Client: The target is a winged helix-turn-helix transcriptional regulator from Streptomyces, possibly just one domain of it. Its sequence is MAVLVLGELGRNGTSRFGQLRQALAGVSEKMLTQTLRTLERDGLVSRTVYPEVPPHVEYELTALARRYGNR

The starting binder is a nanobody, numbered sequentially rather than by an antibody scheme: QVQLVESGGGLVQAEGSLRLSCLVSGDISNVLVIGWYRQAPGKQREFVARILFGTYIDYADSVRGRFTISKDNSKKTLYLQMGSLQPEDTAVYYCRLLAFGEYWGQGTQVTVSS

What is the site like?

Consultant: It is mostly helical. The target offers a largely nonpolar stretch at A2, V3, L4 and L6, a more polar one at T38, L39, R41 and D42, and another patch at L64, A65, Y68 and G69. M1 and L44 lie in loops. All structures and binding changes here come from a computer model's assessment of predicted interfaces, not from measurement.

Client: Each trial puts one mutation into the incumbent, the best design so far. What does L52->K in the binder's CDR2 do to binding strength?

Consultant: Predicted binding is about the same, so the starting design stays. Leucine rests against target L44, whereas lysine lies against L64. Binder F53 also picks up L64 and lets go of G69. Lysine's long hydrocarbon stem may stand in for leucine.

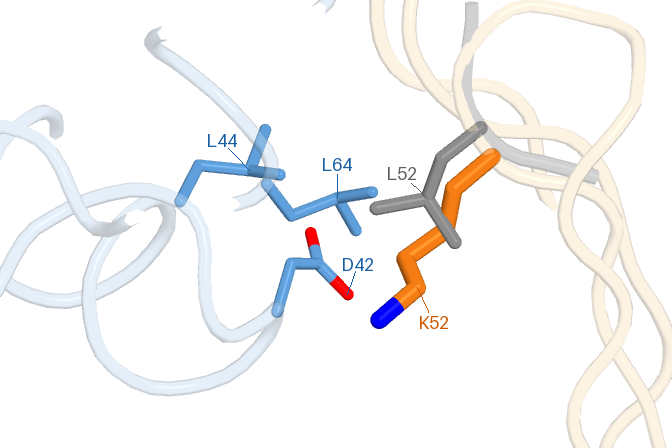
L52->K near target D42, L44 and L64, with the old side chain gray, the new one orange and target residues blue. Each close-up shows one of several predicted models, with close polar atoms joined by dashes; the discussion ignores those that don't recur across predictions.

Client: Where does N30->G, in CDR1, land relative to the incumbent?

Consultant: Below it in the predictions, so N30 stays. Both residues only graze target V3, and the contacts don't explain the drop. Glycine might make the loop too flexible.

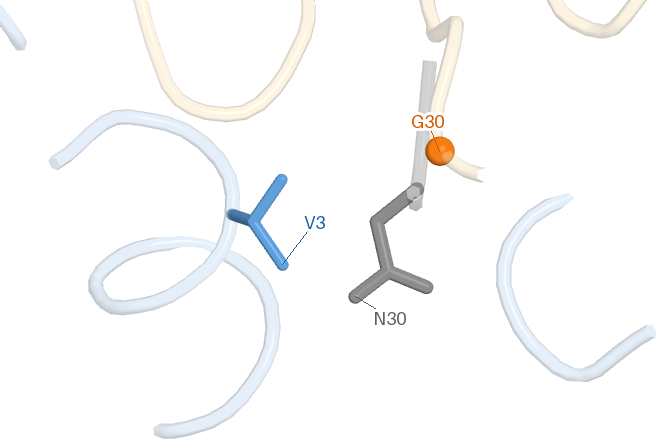
N30->G beside target V3.

Client: Is L32->I, also in CDR1, bad news for binding?

Consultant: No, it's predicted to be good news, and this becomes the incumbent. Isoleucine covers the same nonpolar target residues, A2, V3 and L6. Nearby, binder R50 trades its salt bridge and packing with target D42 for a hydrogen bond to that residue's backbone, and binder V33 eases away from D42. The branched side chain may seat the loop differently, though the source of the gain is unclear.

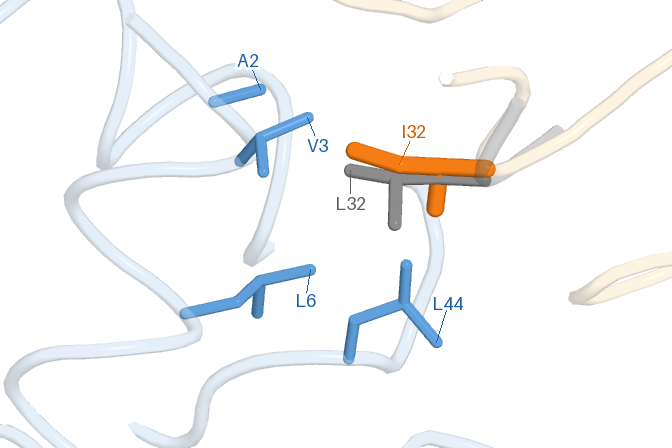
L32->I among target A2, V3, L6 and L44.

Client: Does Y56->R in CDR2 hurt?

Consultant: No, modelled binding rises, and R56 joins I32 in the incumbent. Tyrosine and arginine both lie against target L64 and Y68. Arginine can lay its long stem and flat tip along such a surface, but the unchanged contacts don't show why it does better.

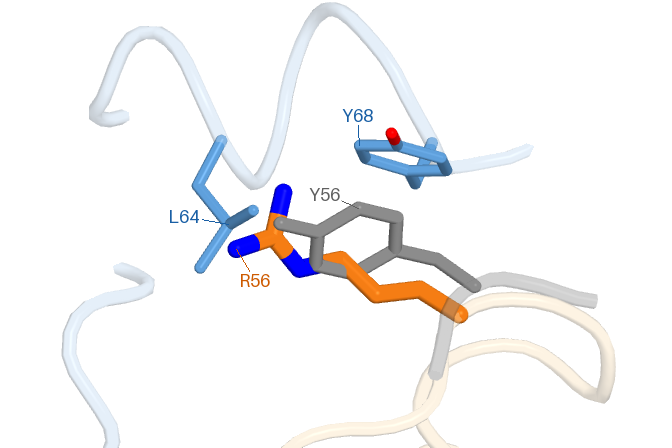
Y56->R with target L64 and Y68.

Client: Identify the impact of L98->F in CDR3.

Consultant: Predicted binding strength decreases, so L98 stays. The ring keeps leucine's contacts with target A2 and T38 and adds L39. However, binder I32 loses target L6, and binder F100 loses both L4 and its backbone hydrogen bond to M1. The extra bulk seems to disturb the surrounding fit.

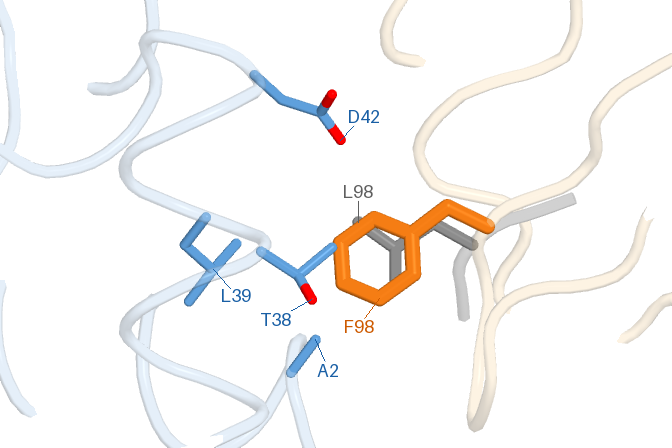
L98->F among target A2, T38, L39 and D42.

Client: Where does R96->F, in CDR3, land?

Consultant: Far below the incumbent in the predictions, and it is dropped. Arginine forms a salt bridge with target D42, which an uncharged ring cannot do. The variant has no reliably predicted placement, so its contacts can't be read, but the result suggests that the charge pair helps anchor the binder.

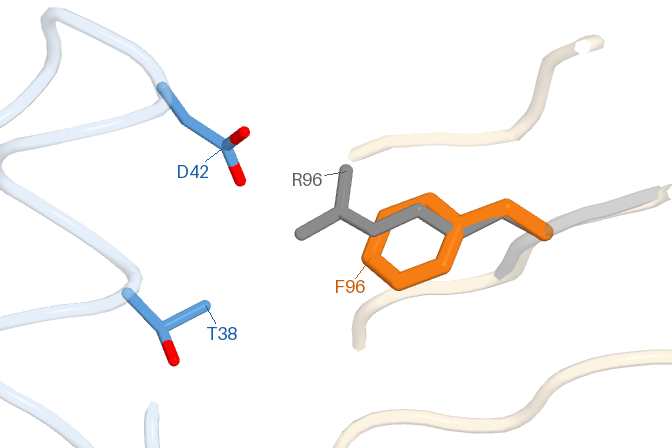
R96->F laid onto the incumbent's pose, near target T38 and D42.

Client: Is F53->L in CDR2 bad news?

Consultant: Yes, predicted binding falls sharply, and F53 stays. Phenylalanine spans target L6, L44, Y68 and G69, while leucine holds only Y68. Binder F100 also loses target L4. The broad ring apparently bridges parts of the site that leucine cannot reach together.

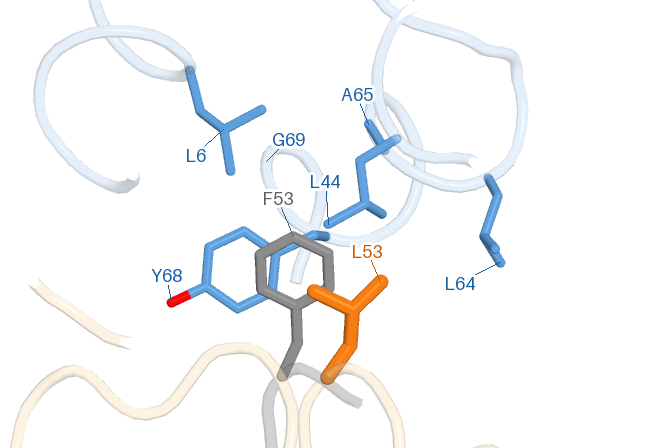
F53->L among target L6, L44, L64, A65, Y68 and G69.

Client: Does binding suffer with V33->T in CDR1?

Consultant: No, the prediction is neutral, and the incumbent stands. Valine only brushes target D42 and L44, and the similarly sized threonine brushes just D42. Its hydroxyl finds no hydrogen bond to the target, so little seems gained or lost.

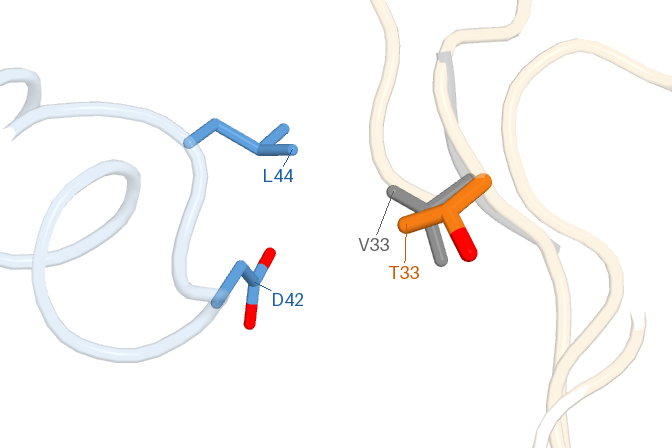
V33->T near target D42 and L44.

Client: What is the impact of F100->Y in CDR3?

Consultant: Computed binding is essentially unaffected, so F100 stays. Both residues make backbone hydrogen bonds with target M1 and A2 and rest against L4. Tyrosine adds contact with V3, with no evident benefit.

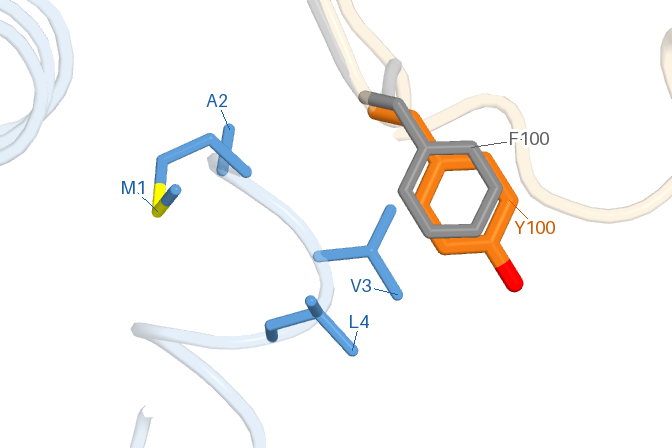
F100->Y beside target M1, A2, V3 and L4.

Client: Where does F100->Q land?

Consultant: On par in the predictions, leaving the incumbent in place. Glutamine gives up the backbone bonds to target M1 and A2 and the contact with L4, and merely skims M1. That this costs so little suggests those contacts are dispensable, so their loss alone probably doesn't explain the L98->F result.

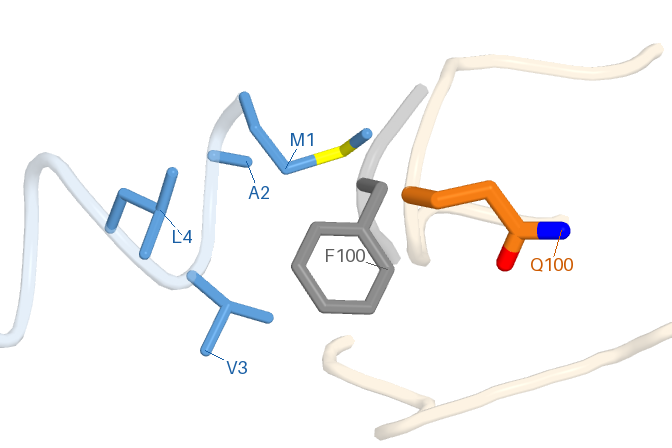
F100->Q beside target M1, A2, V3 and L4.

Client: Is L98->G bad news for the binder?

Consultant: Yes, it is predicted to be far worse and is not kept. Glycine removes the side chain that sits against target A2 and T38, and no trustworthy arrangement of the complex emerges. An unfilled space or a looser CDR3 could be responsible.

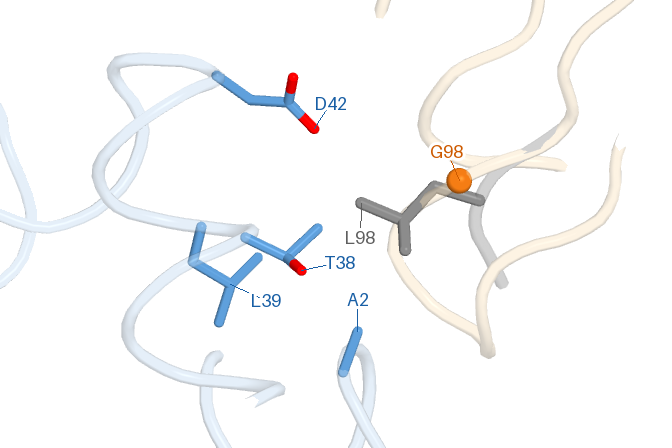
L98->G laid onto the incumbent's pose, near target A2, T38, L39 and D42.

Client: Does R96->N hurt binding?

Consultant: Yes, expected binding drops, so R96 stays. The salt bridge to target D42 gives way to a hydrogen bond with target R41. Binder Y37 also touches and hydrogen-bonds to R41, and binder V33 meets D42. Meanwhile, binder R50 loses its bond to the D42 backbone and F53 loses target L6. Neutral polar contacts appear to be only a partial substitute for the charge pair.

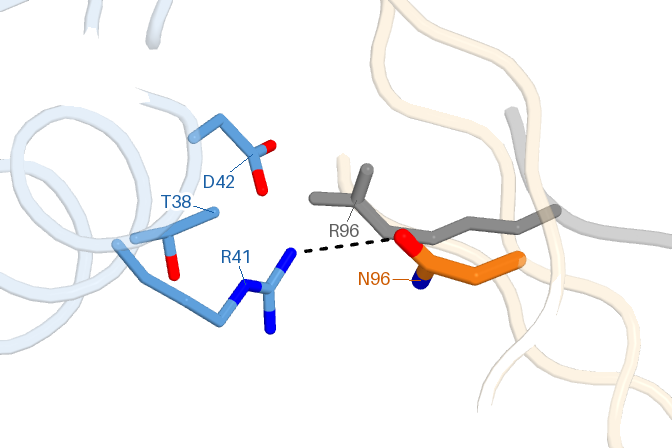
R96->N near target T38, R41 and D42.

Client: Identify the impact of F53->I.

Consultant: Predicted binding strength decreases greatly, and F53 stays. Like leucine, isoleucine keeps target Y68 but loses L6, L44 and G69. Being hydrophobic is evidently not enough here, and the ring's size and shape probably matter.

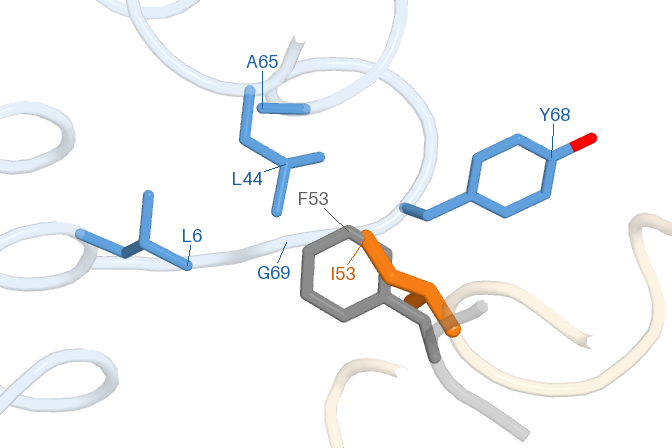
F53->I among target L6, L44, A65, Y68 and G69.

Client: How does L52->A compare with the incumbent?

Consultant: It lands far below in the predictions and is discarded. In this incumbent, leucine touches target L44 and L64, while alanine has no lasting contact. Binder F53 shifts off target L6 toward L64 and A65, and binder R56 loses Y68. Since lysine was tolerated earlier, position 52 seems to need enough length to reach the target and support its neighbors.

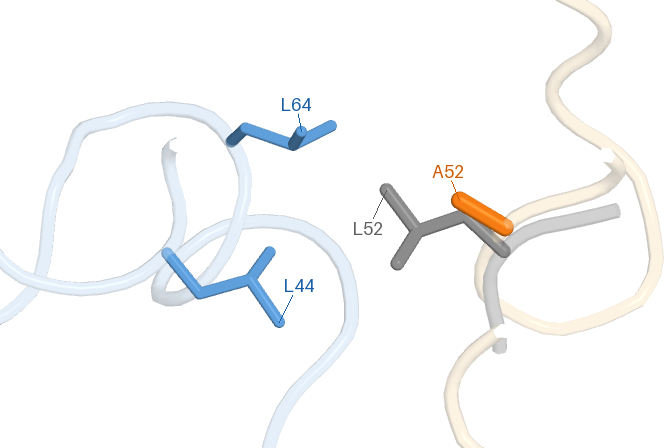
L52->A near target L44 and L64.

Client: Is L98->Y bad news?

Consultant: Yes, modelled binding weakens, so L98 stays. As with phenylalanine, the ring adds target L39 to A2 and T38, while binder F100 loses L4 and its backbone bond to M1. Both rings may be too large to let CDR3 settle as it does with leucine.

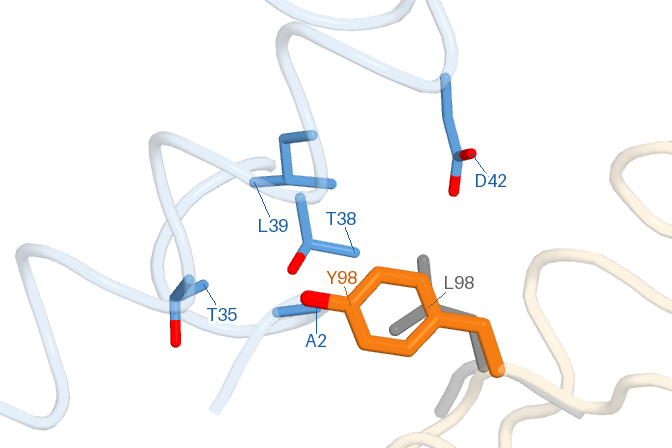
L98->Y among target A2, T35, T38, L39 and D42.

Client: Does F100->W cost anything?

Consultant: No, it's neutral in the predictions, and the incumbent is unchanged. Tryptophan keeps target L4 and the backbone bond to M1, but drops the one to A2. This position appears to accept quite different side chains.

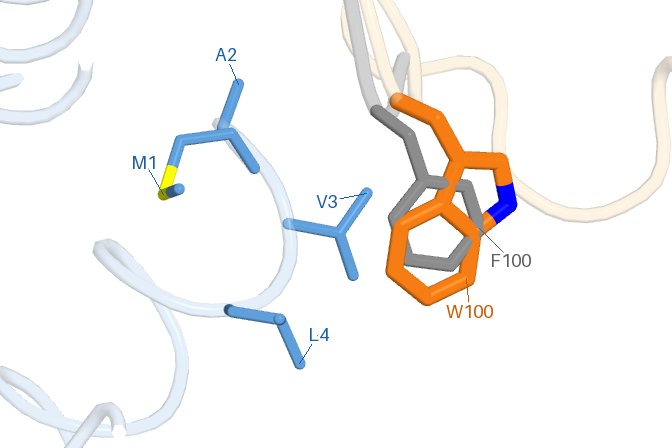
F100->W beside target M1, A2, V3 and L4.

Client: What does R56->L do to binding strength?

Consultant: It is predicted to decrease, so R56 is retained. Arginine touches target L64 and Y68, but leucine touches only Y68, and binder L52 loses L64 too. The original tyrosine also reached both, which suggests that reach counts for more here than hydrophobicity alone.

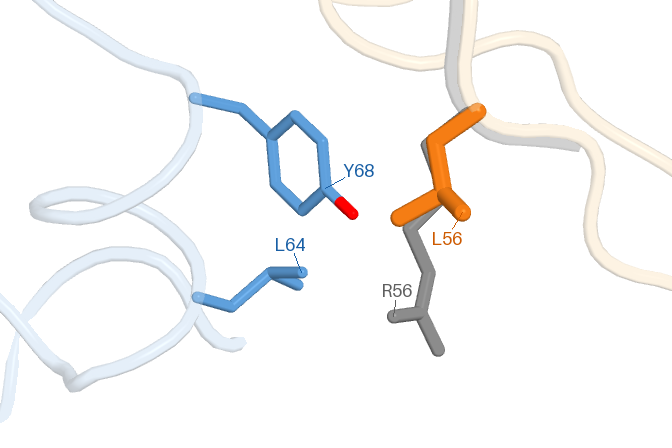
R56->L with target L64 and Y68.

Client: Where does L98->I land?

Consultant: Below the incumbent in computed binding, so it is not kept. Leucine sits firmly against target A2 and T38, whereas isoleucine only grazes them and D42. Binder F100 loses target L4 as well. The two side chains are the same size, so branching next to the backbone probably spoils the fit.

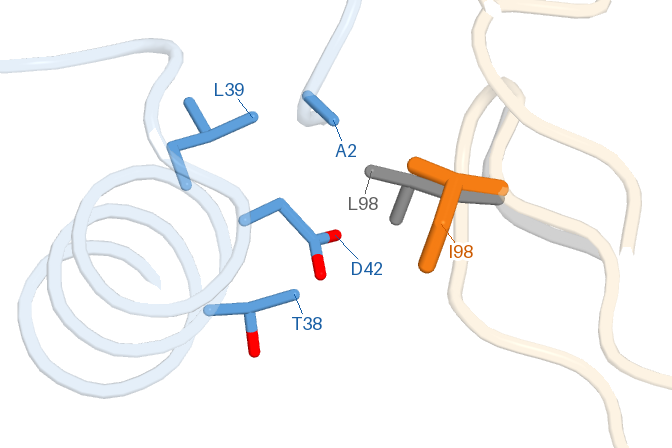
L98->I among target A2, T38, L39 and D42.

Client: Is V33->I bad news for binding?

Consultant: No, the prediction is good news, and it becomes the incumbent. Where valine only brushes target D42 and L44, isoleucine settles against D42. Its extra carbon plausibly closes a small gap that neither valine nor threonine fills.

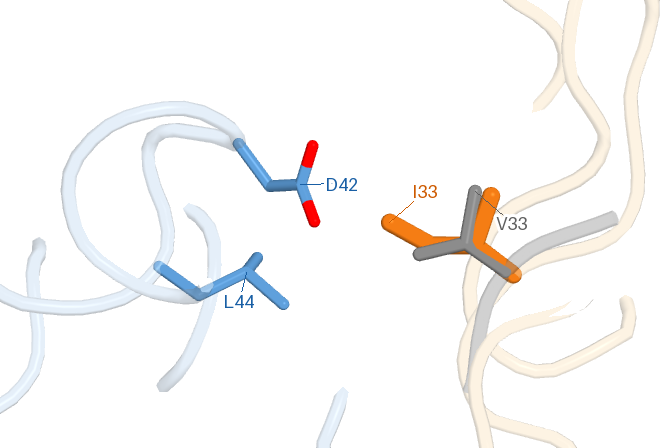
V33->I near target D42 and L44.

Client: Which design is best overall?

Consultant: The one carrying L32->I, Y56->R and V33->I. It is predicted to bind far better than the start, and its interface is modelled with confidence. Its sequence is QVQLVESGGGLVQAEGSLRLSCLVSGDISNVIIIGWYRQAPGKQREFVARILFGTRIDYADSVRGRFTISKDNSKKTLYLQMGSLQPEDTAVYYCRLLAFGEYWGQGTQVTVSS

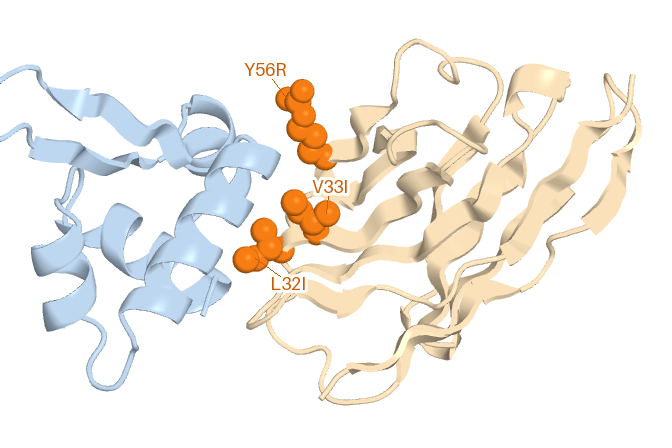
The final complex, with the target pale blue, the binder pale orange and the side chains that differ from the start as orange spheres.

Client: So what does this target want from a binder?

Consultant: The predictions favor a positive charge facing target D42, surrounded by closely fitted nonpolar contacts. Binder R96 supplies the salt bridge, with I33 against D42 and R50 bonded to its backbone. Position 53 favors phenylalanine's broad ring, spanning target L6, L44, Y68 and G69. Position 98 favors leucine against target A2 and T38, and position 32 prefers isoleucine to leucine over A2, V3 and L6. Positions 52 and 56 want reach: leucine or lysine at 52, and at 56 arginine, the best of those tried against target L64 and Y68. Position 100 is permissive.

The predictions argue against removing the charge at 96, replacing the ring at 53 with leucine or isoleucine, shortening 52 to alanine, or putting leucine at 56. They also disfavor glycine at 30 or 98, and aromatic rings or isoleucine at 98.